User: The target is a polymerase beta nucleotidyltransferase domain-containing protein from Alteromonadales, and the binder is a 71-residue minibinder.
Target sequence: MEMNRALKNEFDNTGLEADTIELLRLTFSKLPSVKRVVLYGSRAKGTHKLGSDIDITVELEDASQGSLATLFRIQEAIEDLDLIYKFDISLKNDIQNDTLIHHIERVGKTIYQRAPS
Starting binder sequence: SREERRAARAIRYIEELVRVLKNSDSLFALEDAREFSQGYVDNDRSAPPVKRVAREAIAKVEARIAELRAQ

Modelled complex:
């Protein structure tokens, strides 16, 4: 993982350690349907409290692959890491609240982005 | 144990898929649930109770698919 200290570390105030971010990135890289993963909510804003959930939303390579089974594959992969955090995971295309979509776009922090094939 | 927790989680996901999709009209969603469950059957590291639940889920999903195709 690259740490850009000339600019503030993008994840400094999230409560997520660099090793945790790298583990998440590796895990998502093994899920071919996953294009992009964005952290949002209190951890992305740096306002989280002890025990706050990790709010992430997942953009799929092909939105038509959105399904409950796809969501469960992602949830299971993260849960199998046995991290101490509780994740709140959604598929981006399932979000219907325009205010939330705009919030994610404005303040979200990208954890993972698959390189174009 | 960790392995027991992993098995319990897998069983909950499989059972939730079946619960949501048992009367579905979507062949896509049913086929996707079948493939999800088949993944556990095909994985040698899956605990025996997980494989049993997955096989039962596959049978239920396949029965629903057959109903839709007979219409």
């Amino acid at each position: 993982m690259e740490m850009n200290r000339a600019l503030k570390n993008e994840f400094d105030n999230t409560g997520l350690e660099a090793d945790t971010i790298e583990l998440l990135r590796l895990t998502f890289s093994k899920l071919p349907s996953v294009k992009r993963v964005v952290l949002y909510g209190s951890r992305a804003k740096g306002t989280h409290k002890l025990g706050s959930d990790i709010d992430i939303t997942v953009e799929l390579e092909d939105a038509s692959q959105g399904s409950l089974a796809t969501l469960f594959r992602i949830q299971e992969a993260i849960e199998d890491l046995d991290l101490i955090y509780k994740f709140d995971i959604s598929l981006k295309n399932d979000i219907q609240n325009d205010t939330l979509i705009h919030h994610i776009e404005r303040v979200g922090k990208t954890i993972y982005q698959r390189a174009p094939s | 144990s960790r392995e027991e927790r992993r098995a319990a989680r897998a069983i909950r996901y499989i059972e939730e898929l079946v619960r949501v999709l048992k009367n579905s009209d979507s062949l896509f969603a049913l086929e996707d649930a079948r493939e999800f469950s088949q993944g556990y059957v095909d994985n040698d590291r899956s605990a025996p109770p997980v494989k049993r639940v997955a096989r039962e889920a596959i049978a239920k999903v396949e029965a629903r698919i057959a109903e839709l195709r007979a219409q």
Structures and binding outcomes alike are computed here; none of them has been measured at the bench. The first trial pairs two mutations, L17I on helix 1 and F36E on helix 2. What did the old residues touch, and how does the pair fare?

Advisor: Leu17 packs against the target's Leu68, Ala69 and Phe72, and Phe36 covers Ala69, Phe72 and Arg73. The pair is predicted to be severely damaging, so the starting sequence remains the working design. The model no longer settles on a binding arrangement, leaving no new contacts to read. A charged Glu36 probably suits the greasy Ala69 and Phe72 poorly, but the trial can't separate the two mutations.

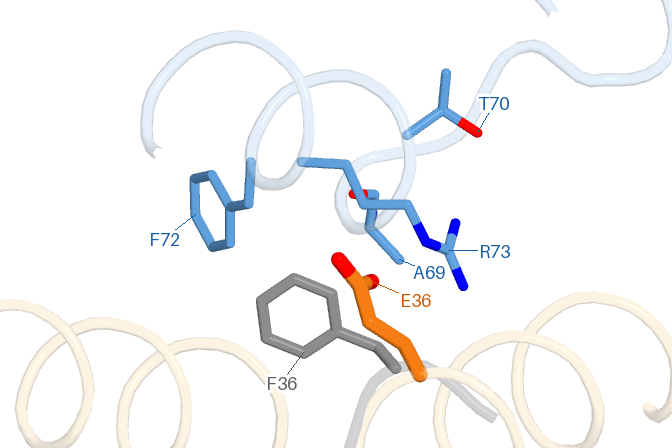
Close-up of F36E, laid onto the starting design's pose, with the old side chain gray, the new one orange, and the target's Ala69, Thr70, Phe72 and Arg73 blue. Here and below, any dashes link polar atoms that lie close in one sampled model; the description keeps to bonds found in a majority of the models.

User: Next is Y40F on helix 2, which removes only a hydroxyl. What was Tyr40 doing?

Advisor: It hydrogen-bonds to the target's Glu76. The variant ranks worse than the working design, which stays unchanged. Phe40 keeps the ring but has only a faint contact with Glu76, probably because it has no polar group to offer that acidic residue.

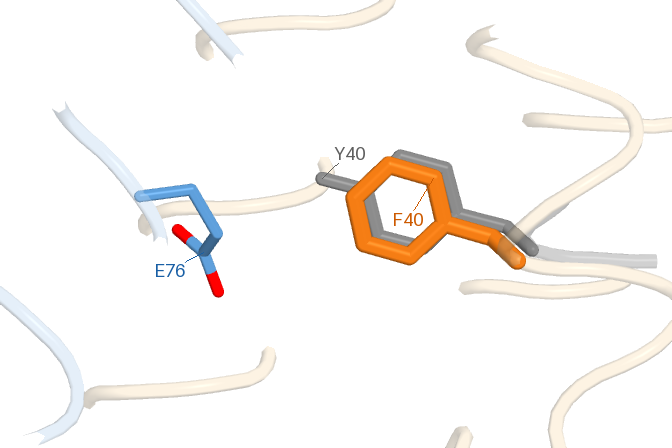
Close-up of Y40F beside the target's Glu76.

User: Now R9E on helix 1, a full reversal of charge. What does Arg9 contact?

Advisor: Arg9 lies along the target's Glu79 and forms salt bridges with Glu79 and Asp80. The predicted effect of the mutation is negative, and Arg9 is kept. Glu9 sits close to Glu79, so two negative charges now face each other where opposite charges had paired. Repulsion is the likely reason.

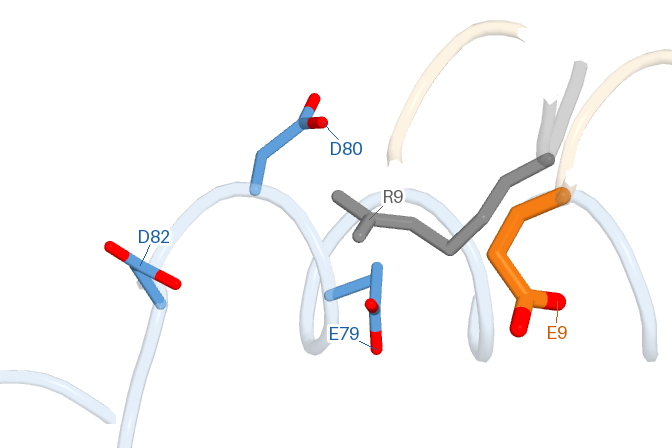
Close-up of R9E with the target's Glu79, Asp80 and Asp82.

User: The next trial is Y13D, also on helix 1. What would Asp13 replace?

Advisor: It would replace a tyrosine that packs on the target's Phe72, Glu76 and Glu79 and hydrogen-bonds to Glu79. This one also ranks worse, and the working design keeps Tyr13. Asp13 still reaches Phe72 but loses both glutamates. A small acidic side chain is likely a poor match for an aromatic ring with acids around it.

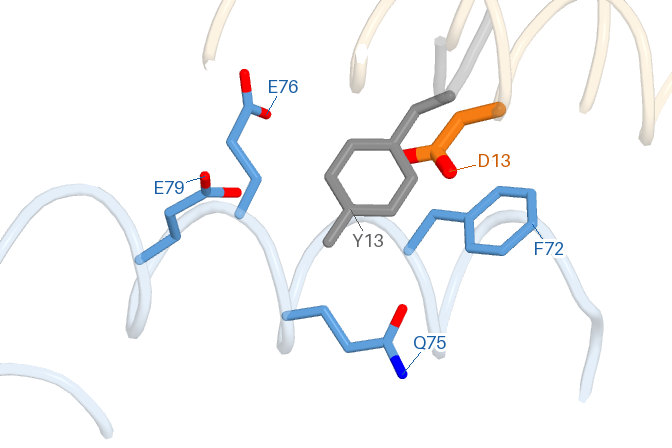
Close-up of Y13D with the target's Phe72, Gln75, Glu76 and Glu79.

User: A10Y puts a large side chain on helix 1 where there was a small one. Did Ala10 contribute much?

Advisor: Very little, only a marginal contact with the target's Glu76. Even so, A10Y is predicted to be damaging and is not carried forward. That is surprising, because Tyr10 packs on Glu76 and Asp80 and hydrogen-bonds to Asp80, while the binder's Arg6 gains a salt bridge with Asp82. The contacts don't explain the drop.

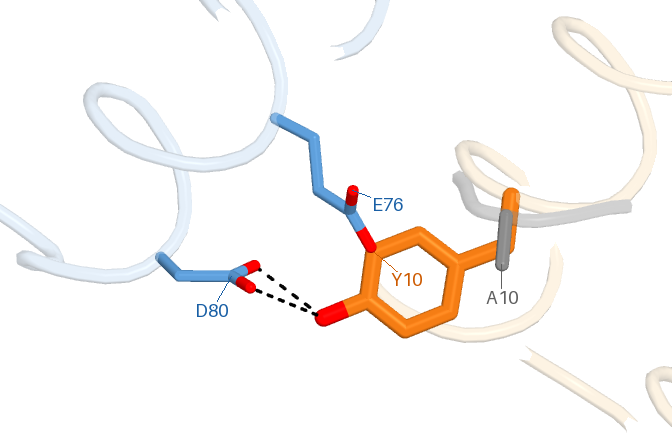
Close-up of A10Y with the target's Glu76 and Asp80.

User: D32E on helix 2 keeps the charge and lengthens the side chain. What does Asp32 hold on to?

Advisor: It hydrogen-bonds to the target's Ser67 and forms a salt bridge with Arg73. The mutation is predicted to be advantageous, so Glu32 enters the working design. Oddly, Glu32 itself only packs on Ser67, without the salt bridge. The gains lie on helix 1: Arg9 now reaches Asp80 and pairs with Asp82, and Arg12 pairs with Glu79. Those extra charge pairs may account for the improvement, though how position 32 would bring them about is unclear.

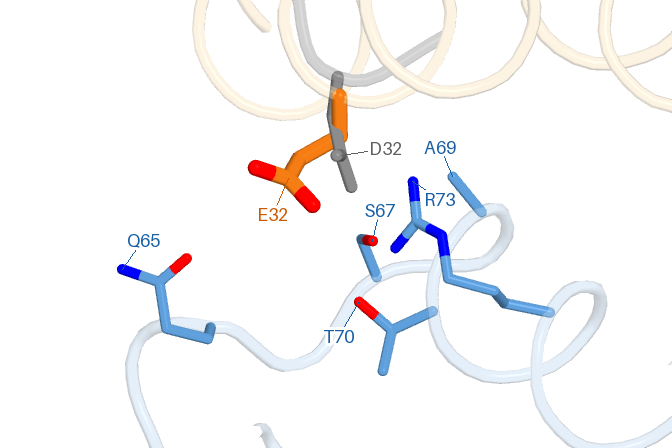
Close-up of D32E with the target's Gln65, Ser67, Ala69, Thr70 and Arg73.

User: With Glu32 in place, the next trial is F36L alone. Phe36 still packs on Ala69, Phe72 and Arg73. Can a smaller greasy residue stand in?

Advisor: Not according to the model: F36L ranks far worse, and Phe36 stays. Leu36 keeps Ala69 and Arg73 but loses Phe72. Glu32 gains a salt bridge with Arg73, while the newly formed contacts of Arg9 and Arg12 vanish. Leucine is greasy but smaller and not aromatic, which probably leaves Phe72 poorly covered.

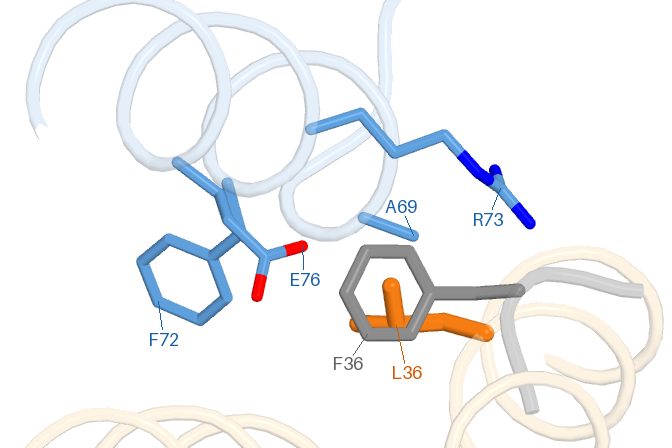
Close-up of F36L with the target's Ala69, Phe72, Arg73 and Glu76.

User: E32S takes the charge off position 32, where Glu32 packs on Ser67. What changes?

Advisor: Hardly anything. E32S is predicted to be tolerated, ranking level with the working design, which keeps Glu32. Ser32 makes only slight contact with the target's Ser67 and Ala69. Since Glu32 had no salt bridge in this pose, little may have been lost with its charge.

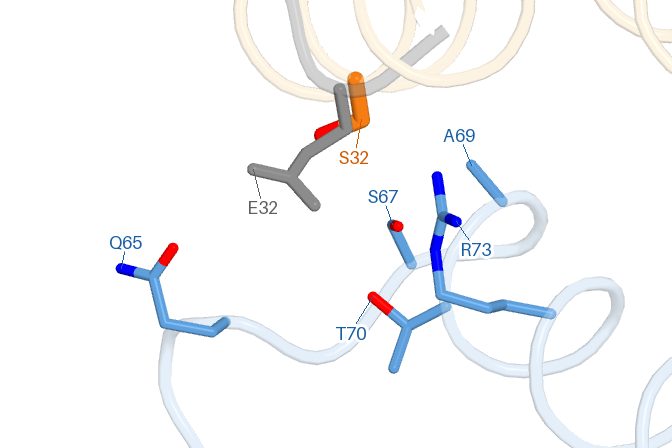
Close-up of E32S with the target's Gln65, Ser67, Ala69, Thr70 and Arg73.

User: Back to position 40 with Y40Q. Tyr40 still hydrogen-bonds to Glu76, and glutamine is polar too. Is that enough?

Advisor: The predicted effect is strongly negative, and Tyr40 remains. No dependable binding pose emerges, so there are no contacts to compare. Glutamine can hydrogen-bond but has no aromatic ring, which suggests that polarity alone doesn't satisfy this position.

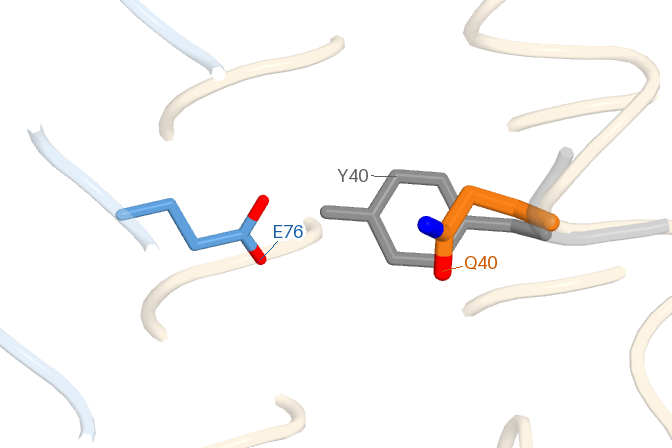
Close-up of Y40Q, laid onto the earlier design's pose, beside the target's Glu76.

User: The next trial changes two helix 2 phenylalanines, F28L and F36T. What do they cover?

Advisor: Phe28 packs on the target's Gln65 and Ser67, and Phe36 on Ala69, Phe72 and Arg73. Together the mutations rank far worse, and neither is adopted. The predicted complex loses its definition. Thr36 is small and partly polar, likely a weak partner for Phe72, but the share owed to F28L is unknown.

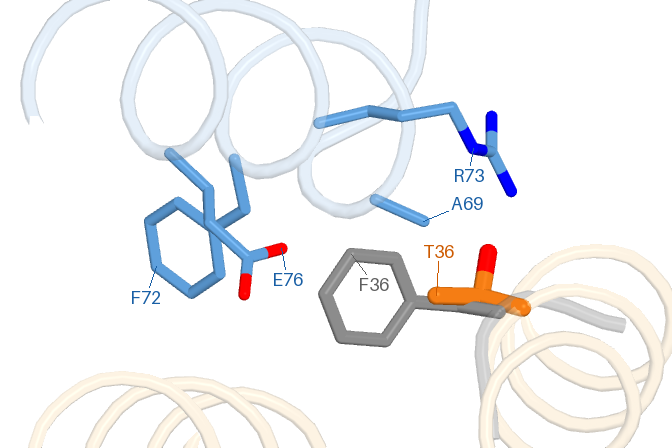
Close-up of F36T, laid onto the earlier design's pose, with the target's Ala69, Phe72, Arg73 and Glu76.

User: L17A and F36Y come together next. One shrinks a side chain that packs on Leu68, Ala69 and Phe72; the other adds a hydroxyl to the ring over Ala69, Phe72 and Arg73. The result?

Advisor: Heavily damaging, by prediction, and the working design is unchanged. Again the model is unsure how the partners would dock. Ala17 offers much less greasy surface, and Tyr36 brings a polar group to a mostly greasy spot. Either could contribute; the trial doesn't say which matters more.

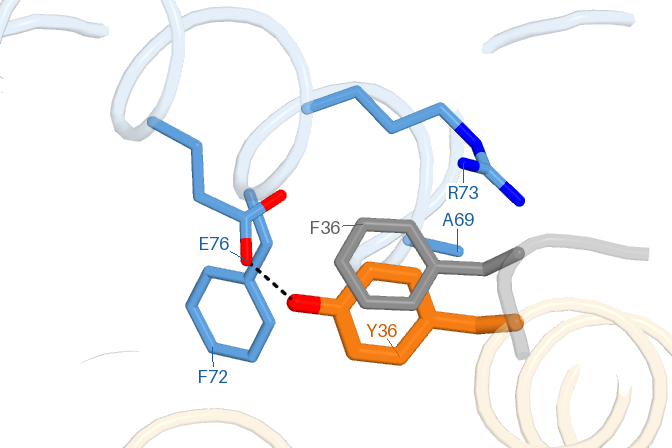
Close-up of F36Y with the target's Ala69, Phe72, Arg73 and Glu76.

User: Now R2E on helix 1 with F36L on helix 2. What does Arg2 do?

Advisor: Its side chain hydrogen-bonds to the backbone of the target's Asp80 and forms a salt bridge with Asp82, while Phe36 makes its usual contacts with Ala69, Phe72 and Arg73. The double mutant ranks far worse and is dropped, with no reliable pose to inspect. F36L alone already had a large negative effect, so R2E can't be judged here, although a negative charge near Asp82 would be expected to repel.

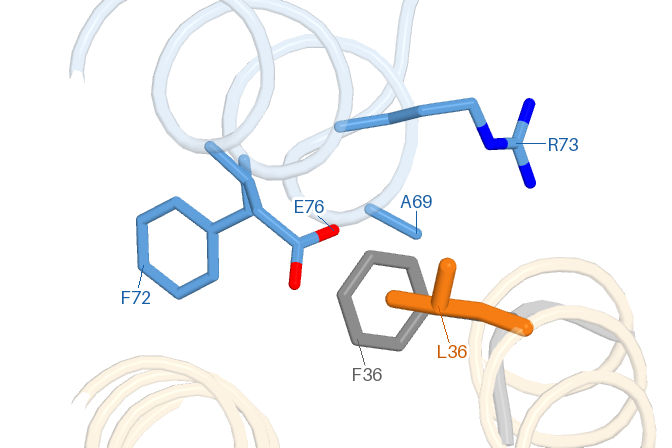
Close-up of F36L with the target's Ala69, Phe72, Arg73 and Glu76.

User: Y13F returns to position 13. Tyr13 packs on Phe72, Gln75, Glu76 and Glu79 and hydrogen-bonds to Glu79. Does losing the hydroxyl matter?

Advisor: The variant ranks better, and Phe13 joins the working design. It still packs on Phe72, Gln75 and Glu76 but gives up Glu79. Phe36 gains contact with Glu76, while Arg5 and Arg9 lose their salt bridges with Asp82, and Arg9 its packing on Asp80. Despite those losses, a purely greasy ring may simply suit Phe72 better.

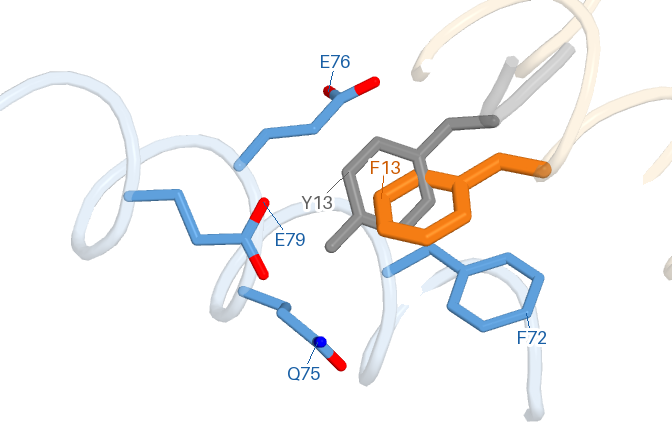
Close-up of Y13F with the target's Phe72, Gln75, Glu76 and Glu79.

User: Y40W tries a larger aromatic residue where Tyr40 hydrogen-bonds to Glu76. How does it do?

Advisor: It is predicted to be very damaging, so Tyr40 stays. The docking is no longer predicted with confidence. Tryptophan is bulkier and lacks tyrosine's hydroxyl; either difference could be the cause.

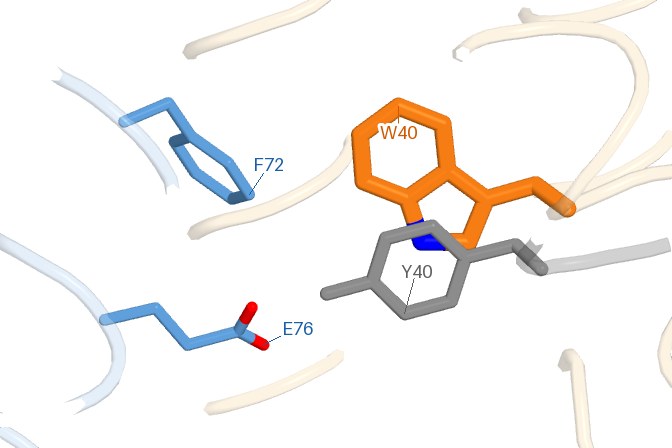
Close-up of Y40W with the target's Phe72 and Glu76.

User: The next trial joins E32D, which restores the starting residue, to S37I on the same helix. Glu32 now packs on Ser67 and pairs with Arg73; Ser37 has no steady contact with the target. What happens?

Advisor: The pair is predicted to be advantageous, and both mutations are carried forward. Asp32 hydrogen-bonds to Ser67 and Thr70, keeps the salt bridge with Arg73, and adds a hydrogen bond from its own backbone to Arg73. Arg9 gains a salt bridge with Glu76, though Phe36 loses its contact there. Ile37 still touches nothing steadily. The richer polar contacts of Asp32 may help, but the trial doesn't isolate either mutation.

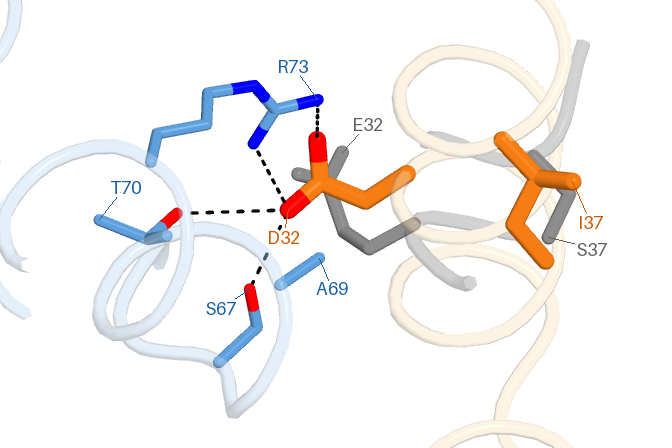
Close-up of E32D and S37I with the target's Ser67, Ala69, Thr70 and Arg73.

User: V61I is on helix 3, where Val61 has no steady contact with the target. Does the extra bulk register?

Advisor: It makes no real difference: V61I ranks about even and is not adopted. Ile61 doesn't reach the target steadily either, which fits the neutral result.

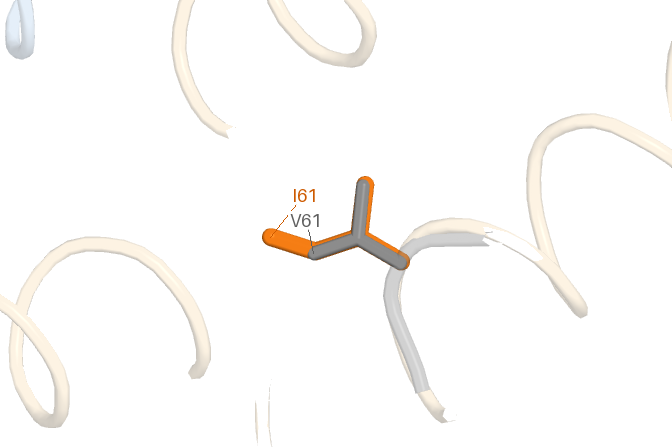
Close-up of V61I, with no target residue close enough to be drawn.

User: Which design stands as the overall best, and what does this target want from a binder?

Advisor: The best is the working design from the E32D and S37I trial. It differs from the start by Y13F and S37I, since position 32 has returned to aspartate, and it is predicted to rank far better than the start.
Final binder sequence: SREERRAARAIRFIEELVRVLKNSDSLFALEDAREFIQGYVDNDRSAPPVKRVAREAIAKVEARIAELRAQ

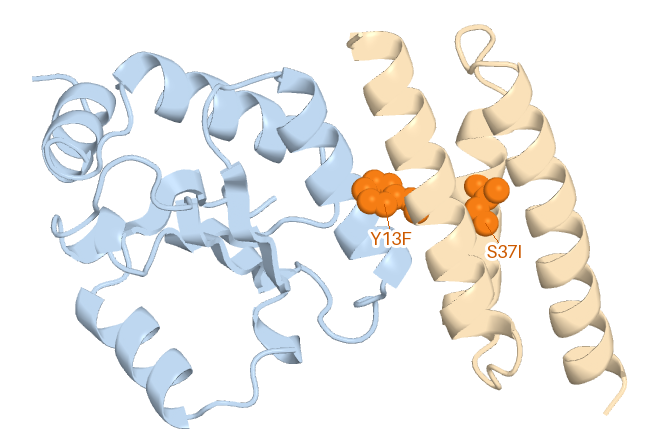
The whole final complex, with the target pale blue, the binder pale orange, and the side chains that differ from the start as orange spheres.

The predictions favor a greasy centre with charged and polar contacts around it. Phe36 matters most clearly: leucine alone is far worse there, and every pair that replaced Phe36 also fails. Leu17 and Phe28 pack nearby, but they were changed only alongside Phe36, so their own weight is uncertain. At position 13, facing Phe72, phenylalanine is favored over tyrosine, and aspartate is to be avoided.

Position 40, beside Glu76, favors tyrosine itself; phenylalanine, glutamine and tryptophan all rank lower. On helix 1, positive side chains suit the target's acidic Glu76, Glu79, Asp80 and Asp82. Arg9 has direct support, since its reversal to glutamate ranks worse, whereas Arg2 was never tested alone and Arg6 was not tested at all.

Position 32, near Ser67 and Arg73, is less settled. Glutamate outranks aspartate in the starting design, serine matches glutamate, and aspartate returns successfully only together with S37I. Finally, added contacts are no guarantee: Tyr10 gains several and still ranks worse.